The target is a DUF2147 domain-containing protein from Hyphomicrobiales.

Target sequence: MPGSRWWLPWAAILAGLLVGLPTGPASAQTSSAQDILGVWAEDDGQLKFEVHEVDKTYEARIIHSARVMEADGRTFRADTLNPDPALRGRNLRGTVILSGLRWDQEGRYWEGGSLYDGSSGRTYSAYVSLVNGHRELRGYLGIPLLGQPIILRRAR

Starting minibinder sequence: MKEILKIRPIAPKNPDGSEELLGFLYVYRDADGEIQYVEYTLAEAETNPEARAIYEILLRQLR

All structures here are modelled, and all effects on binding are predicted from them, not measured.

The first round makes the replacement I35V in the binder's third strand, where I35 rests against target G107 and R108. In this binder, I35V is predicted to be detrimental to binding. Valine, one carbon smaller, keeps R108 but loses G107, so reduced packing may be the cause. The starting sequence remains the working design.

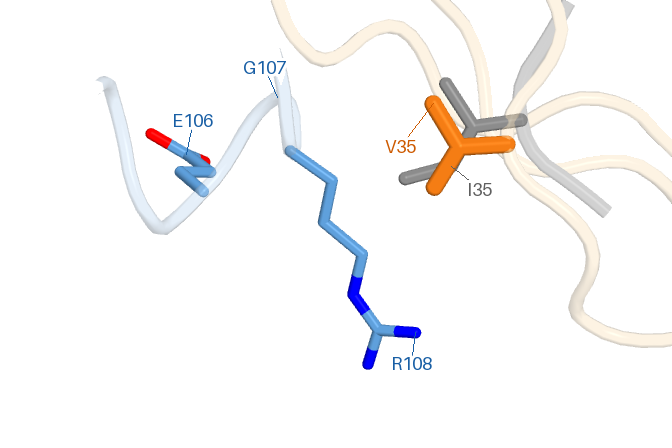
I35V near target G107 and R108, with the old side chain gray, the new one orange and target residues blue. Only one of the repeated predictions is pictured each time, with dashes for its possible hydrogen bonds; a bond that most other predictions lack is treated as absent in the text.

Next comes T41I, in the same strand, where the threonine has no consistent contact with the target. With T41I included, the binder is expected to fall far short of the working design. The variant cannot be placed reliably on the target, so no contacts are available to explain the drop. T41 stays.

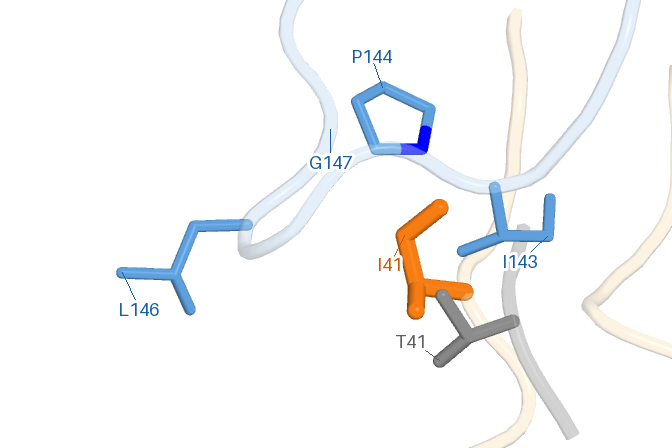
T41I overlaid on the earlier design's pose, near target I143, P144, L146 and G147.

Round three tries I10L in the binder's first strand, where I10 lies against target L141 and G142. This replacement is expected to strengthen the complex. Leucine keeps both partners and reaches target Y127, while binder E20 gains a salt bridge to target R122. Moving the side chain's branch away from the backbone may improve the fit to this hydrophobic patch. I10L joins the working design.

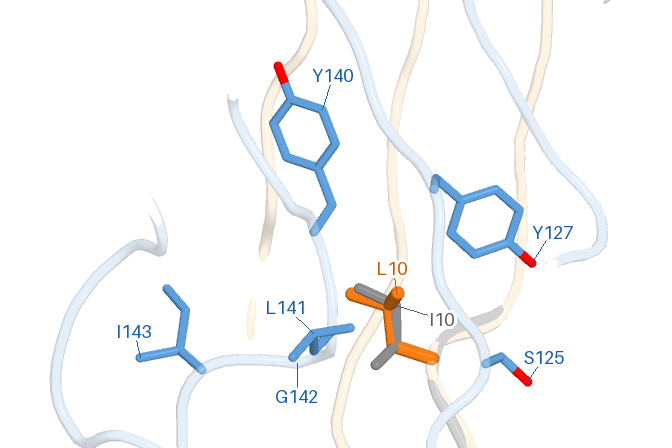
I10L beside target Y127, L141 and G142.

R63Q alters the binder's C-terminal residue, which has no regular partner on the target. It is predicted to be neutral for binding. Glutamine finds no partner either, as suits a position outside the interface. The bridge from binder E20 to target R122 disappears without evident cost, suggesting that it matters little. R63 is retained.

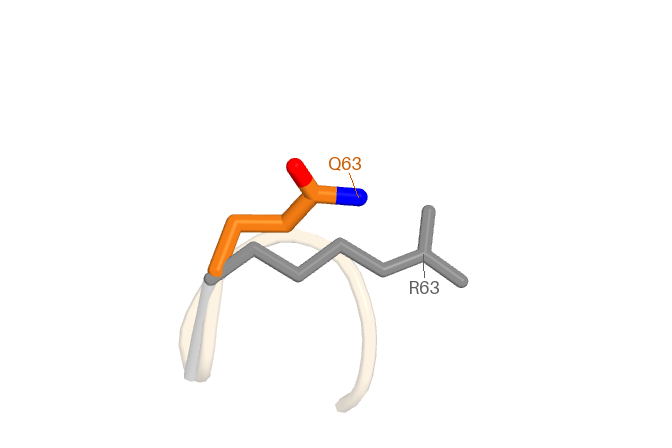
R63Q, with no target residue near enough to draw.

Round five makes E39V in the third strand. Binder E39 leans on target Y140 and hydrogen-bonds to the backbone of target L141 and G142. With E39V, predicted binding tracks the working design closely. Valine keeps the Y140 contact but loses the hydrogen bonds, and the binder's E20 bridge also goes. Nonpolar packing may roughly offset these losses. The replacement is not adopted.

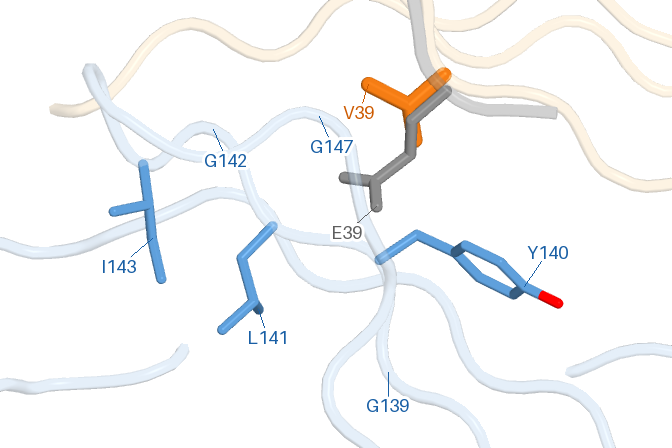
E39V beside target Y140, L141 and G142.

A11G falls in the loop after the binder's first strand, where A11 only grazes target S125. The replacement is expected to make the complex stronger. The binder shifts, and G11 hydrogen-bonds with S125, including backbone to backbone. Binder K13 gains a hydrogen bond to target S114 and packing against T123 and Y124, while binder N14 and P15 release target R122, and P15 also leaves target G121. Glycine's flexibility and lack of a side chain probably let the loop settle against the target strand. A11G is carried forward.

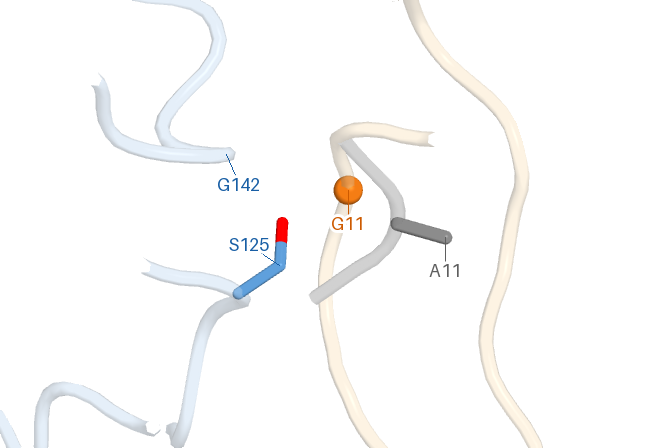
A11G near target S125 and G142.

Round seven tests L10F, with binder L10 now touching target Y127 and G142. Applied here, L10F is predicted to harm binding. Phenylalanine retains only G142. Its rigid ring may fit this spot poorly, and it picks up no new partner in exchange. The working design keeps leucine.

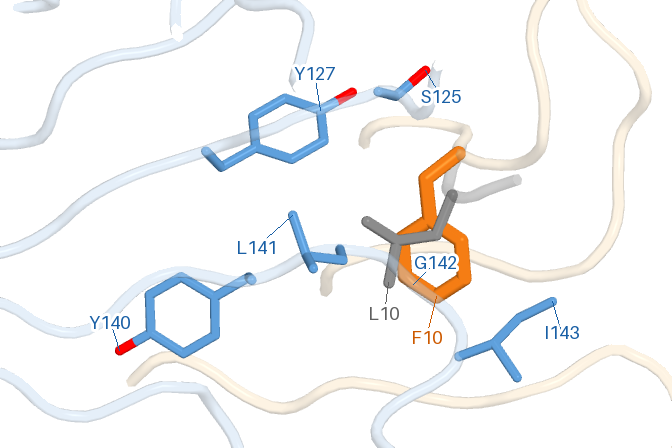
L10F among target Y127, L141 and G142.

G11R replaces the binder glycine whose backbone pairs with target S125. As long as G11R is present, the binder is predicted to underperform the working design. Arginine keeps a hydrogen bond to S125 but loses the backbone pairing. Binder K13 gives up its recent gains, while N14, P15 and E20 return to target G121 and R122. Since alanine also lacks the pairing, a side chain here probably obstructs the loop's close approach. G11 stays.

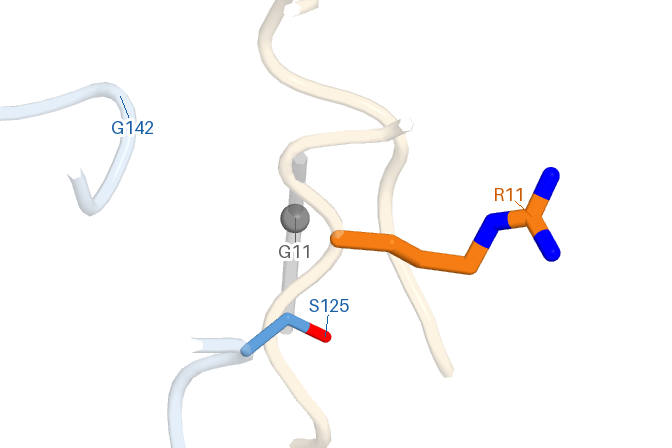
G11R near target S125 and G142.

Round nine, L10A, shortens the binder leucine that contacts target Y127 and G142. The complex is expected to be about as strong as before. Alanine only brushes target S125, Y127, L141 and G142. The contacts do not explain why so much packing can be spared, though the paired loop next door may now supply enough support. L10 is kept.

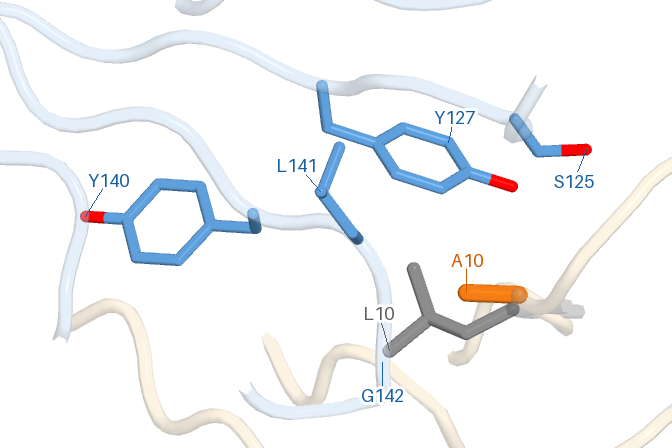
L10A near target S125, Y127, L141 and G142.

Next is K13R in the binder loop. K13 hydrogen-bonds to target S114 and the G113 backbone, pairs backbones with target T123, and lies along T123, Y124 and S125. K13R is predicted to have a neutral effect on binding. Arginine reproduces all these contacts, probably because it too has a long stem and a tip that donates hydrogen bonds. Lysine remains.

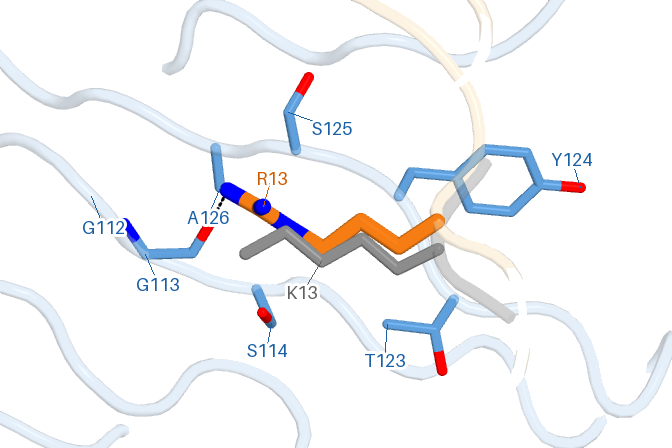
K13R beside target G113, S114, T123, Y124 and S125.

Round eleven makes R8H in the first strand, where binder R8 forms a salt bridge with target E111 and rests on Y127. With R8H included, the binder is expected to roughly match the working design. Histidine hydrogen-bonds to target Y109, E111 and Y127 and packs against both tyrosines. Binder K6 leaves target E106 and Y109 to bridge with E111, and binder E3 comes near the like-charged E106. Gains and losses appear to cancel, and R8 stays.

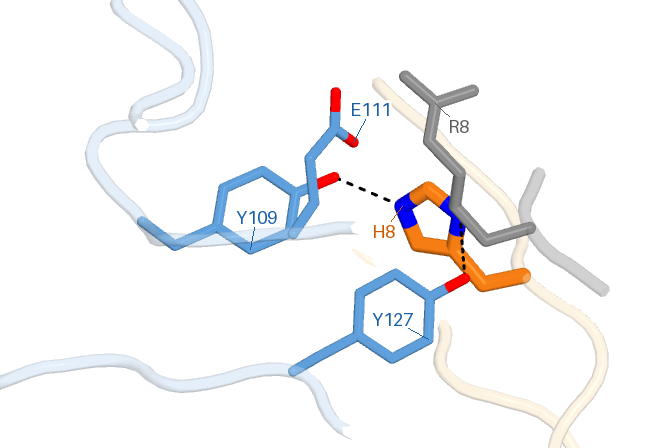
R8H among target Y109, E111 and Y127.

I35V returns on the current working design, where binder I35 still touches target G107 and R108. Applied to this binder, it is predicted to be neutral for binding. Valine again loses G107, so local contacts do not explain the difference from round one. The replacements at binder positions 10 and 11 may make the interface more tolerant. I35 is retained.

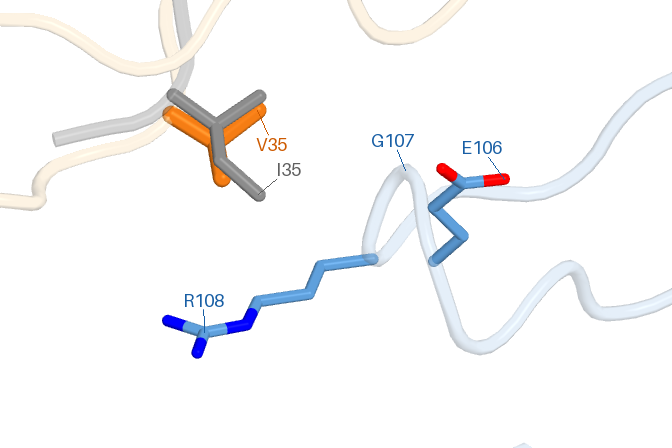
I35V beside target E106, G107 and R108.

E39V is also retried, with binder E39 now contacting target Y140 and hydrogen-bonding to the backbone of L141 alone. With E39V in place, the binder is predicted to outbind the working design. Valine holds only Y140, as in round five. Glutamate has less hydrogen bonding to surrender in this pose, which may tip the balance toward an uncharged side chain beside the aromatic ring. A replacement's value can depend on what precedes it. E39V is carried forward.

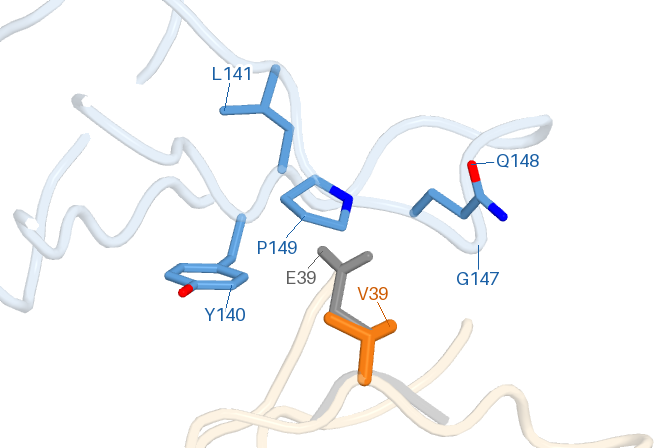
E39V near target Y140, L141 and G147.

Round fourteen tries R29L in the binder's second strand, where R29 makes only glancing contact with target E106. R29L is expected to leave the strength of the complex essentially unchanged. Leucine has no lasting target contact, and binder E20 regains its bridge to target R122. Position 29 seems too peripheral to matter much, and arginine stays.

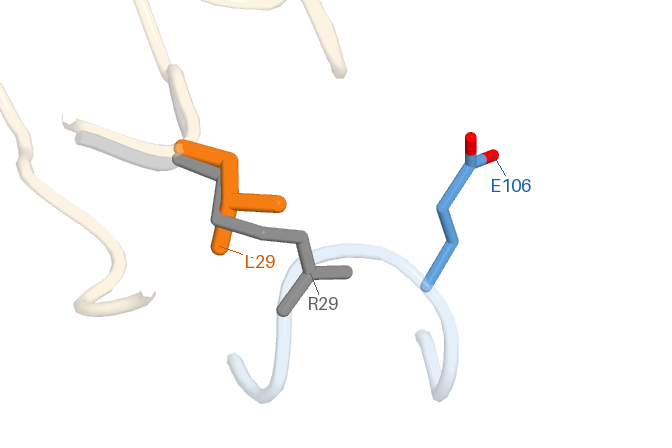
R29L near target E106.

L10W puts tryptophan where binder L10 currently meets target Y127, L141 and G142. It is predicted neither to help nor to harm binding. Tryptophan loses Y127 but keeps the other two, reaches target L146 and hydrogen-bonds to the L141 backbone, while binder P12 gains target P144. These additions, which phenylalanine lacks, may compensate for accommodating a large ring. The working design keeps L10.

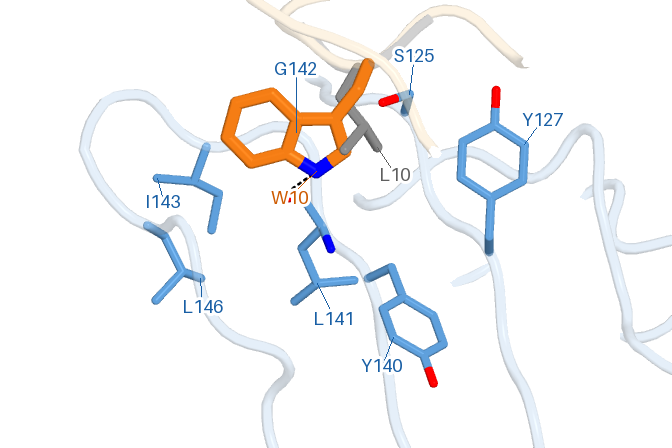
L10W among target Y127, L141, G142 and L146.

Round sixteen makes P9T in the first strand, where the backbone of binder P9 hydrogen-bonds to target Y127. With P9T, predicted binding stays close to that of the working design. Threonine makes the same bond, presumably because a main-chain contact asks little of the side chain. P9 remains.

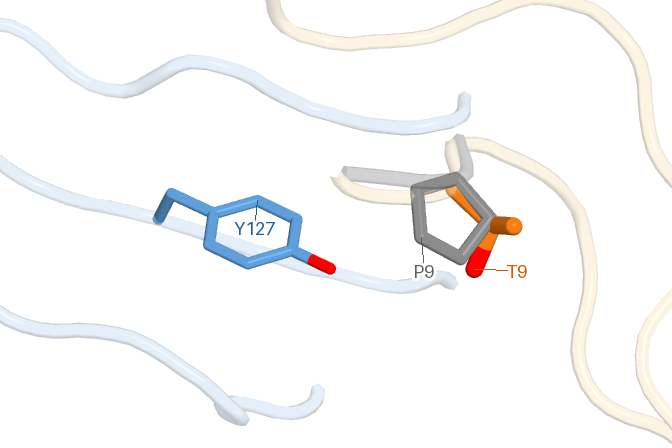
P9T beside target Y127.

K13R is then tested alongside V39, with binder K13 still engaging target G113, S114 and T123 through S125. The replacement is expected to leave the complex about equally strong. Arginine preserves the hydrogen bonds and loses only the packing against target Y124, again suggesting that either long basic residue serves. It is not adopted.

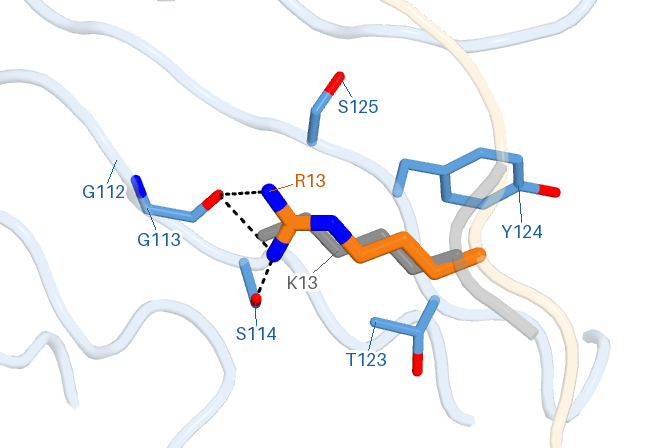
K13R near target G113, S114, T123, Y124 and S125.

The best design overall carries I10L, A11G and E39V. Its interface is modelled with confidence, and it is predicted to bind far better than the starting design.

Final sequence: MKEILKIRPLGPKNPDGSEELLGFLYVYRDADGEIQYVVYTLAEAETNPEARAIYEILLRQLR

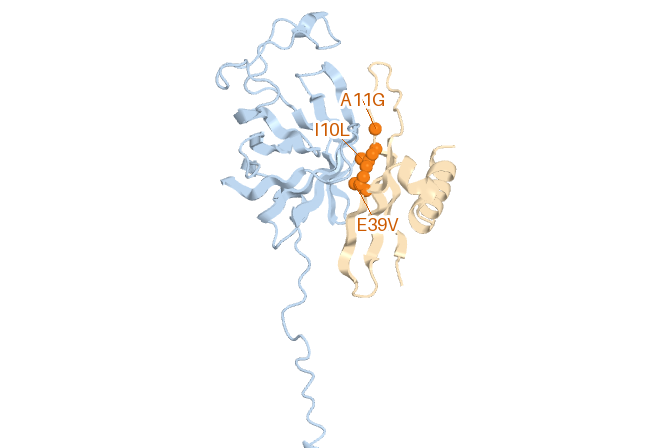
The final complex, with the target pale blue, the binder pale orange and the replacements I10L, A11G and E39V as orange spheres.

For this target, the predictions favor a binder whose backbone follows the strand from target T123 to Y127, hydrogen-bonding through binder positions 9, 11 and 13. Position 11 does best as glycine, position 13 accepts lysine or arginine reaching target G113 and S114, and position 9 tolerates proline or threonine. At binder position 10, leucine suits the patch around target Y127, L141 and G142, although alanine and tryptophan do about as well.

The models also place hydrophobic and aromatic binder residues L25, V27, Y37 and V39 over target Y109 and Y140, with valine preferred to glutamate at 39 once G11 is present. Binder K6 and R8 offer positive charge to target D104, E106 and E111, though histidine can serve at 8. The roles of K6, L25, V27 and Y37 rest on modelled contacts alone, since none is varied.

In the binder, the predictions argue against alanine or arginine at 11, isoleucine or phenylalanine at 10, and especially isoleucine at 41. Shortening I35 to valine is at best neutral.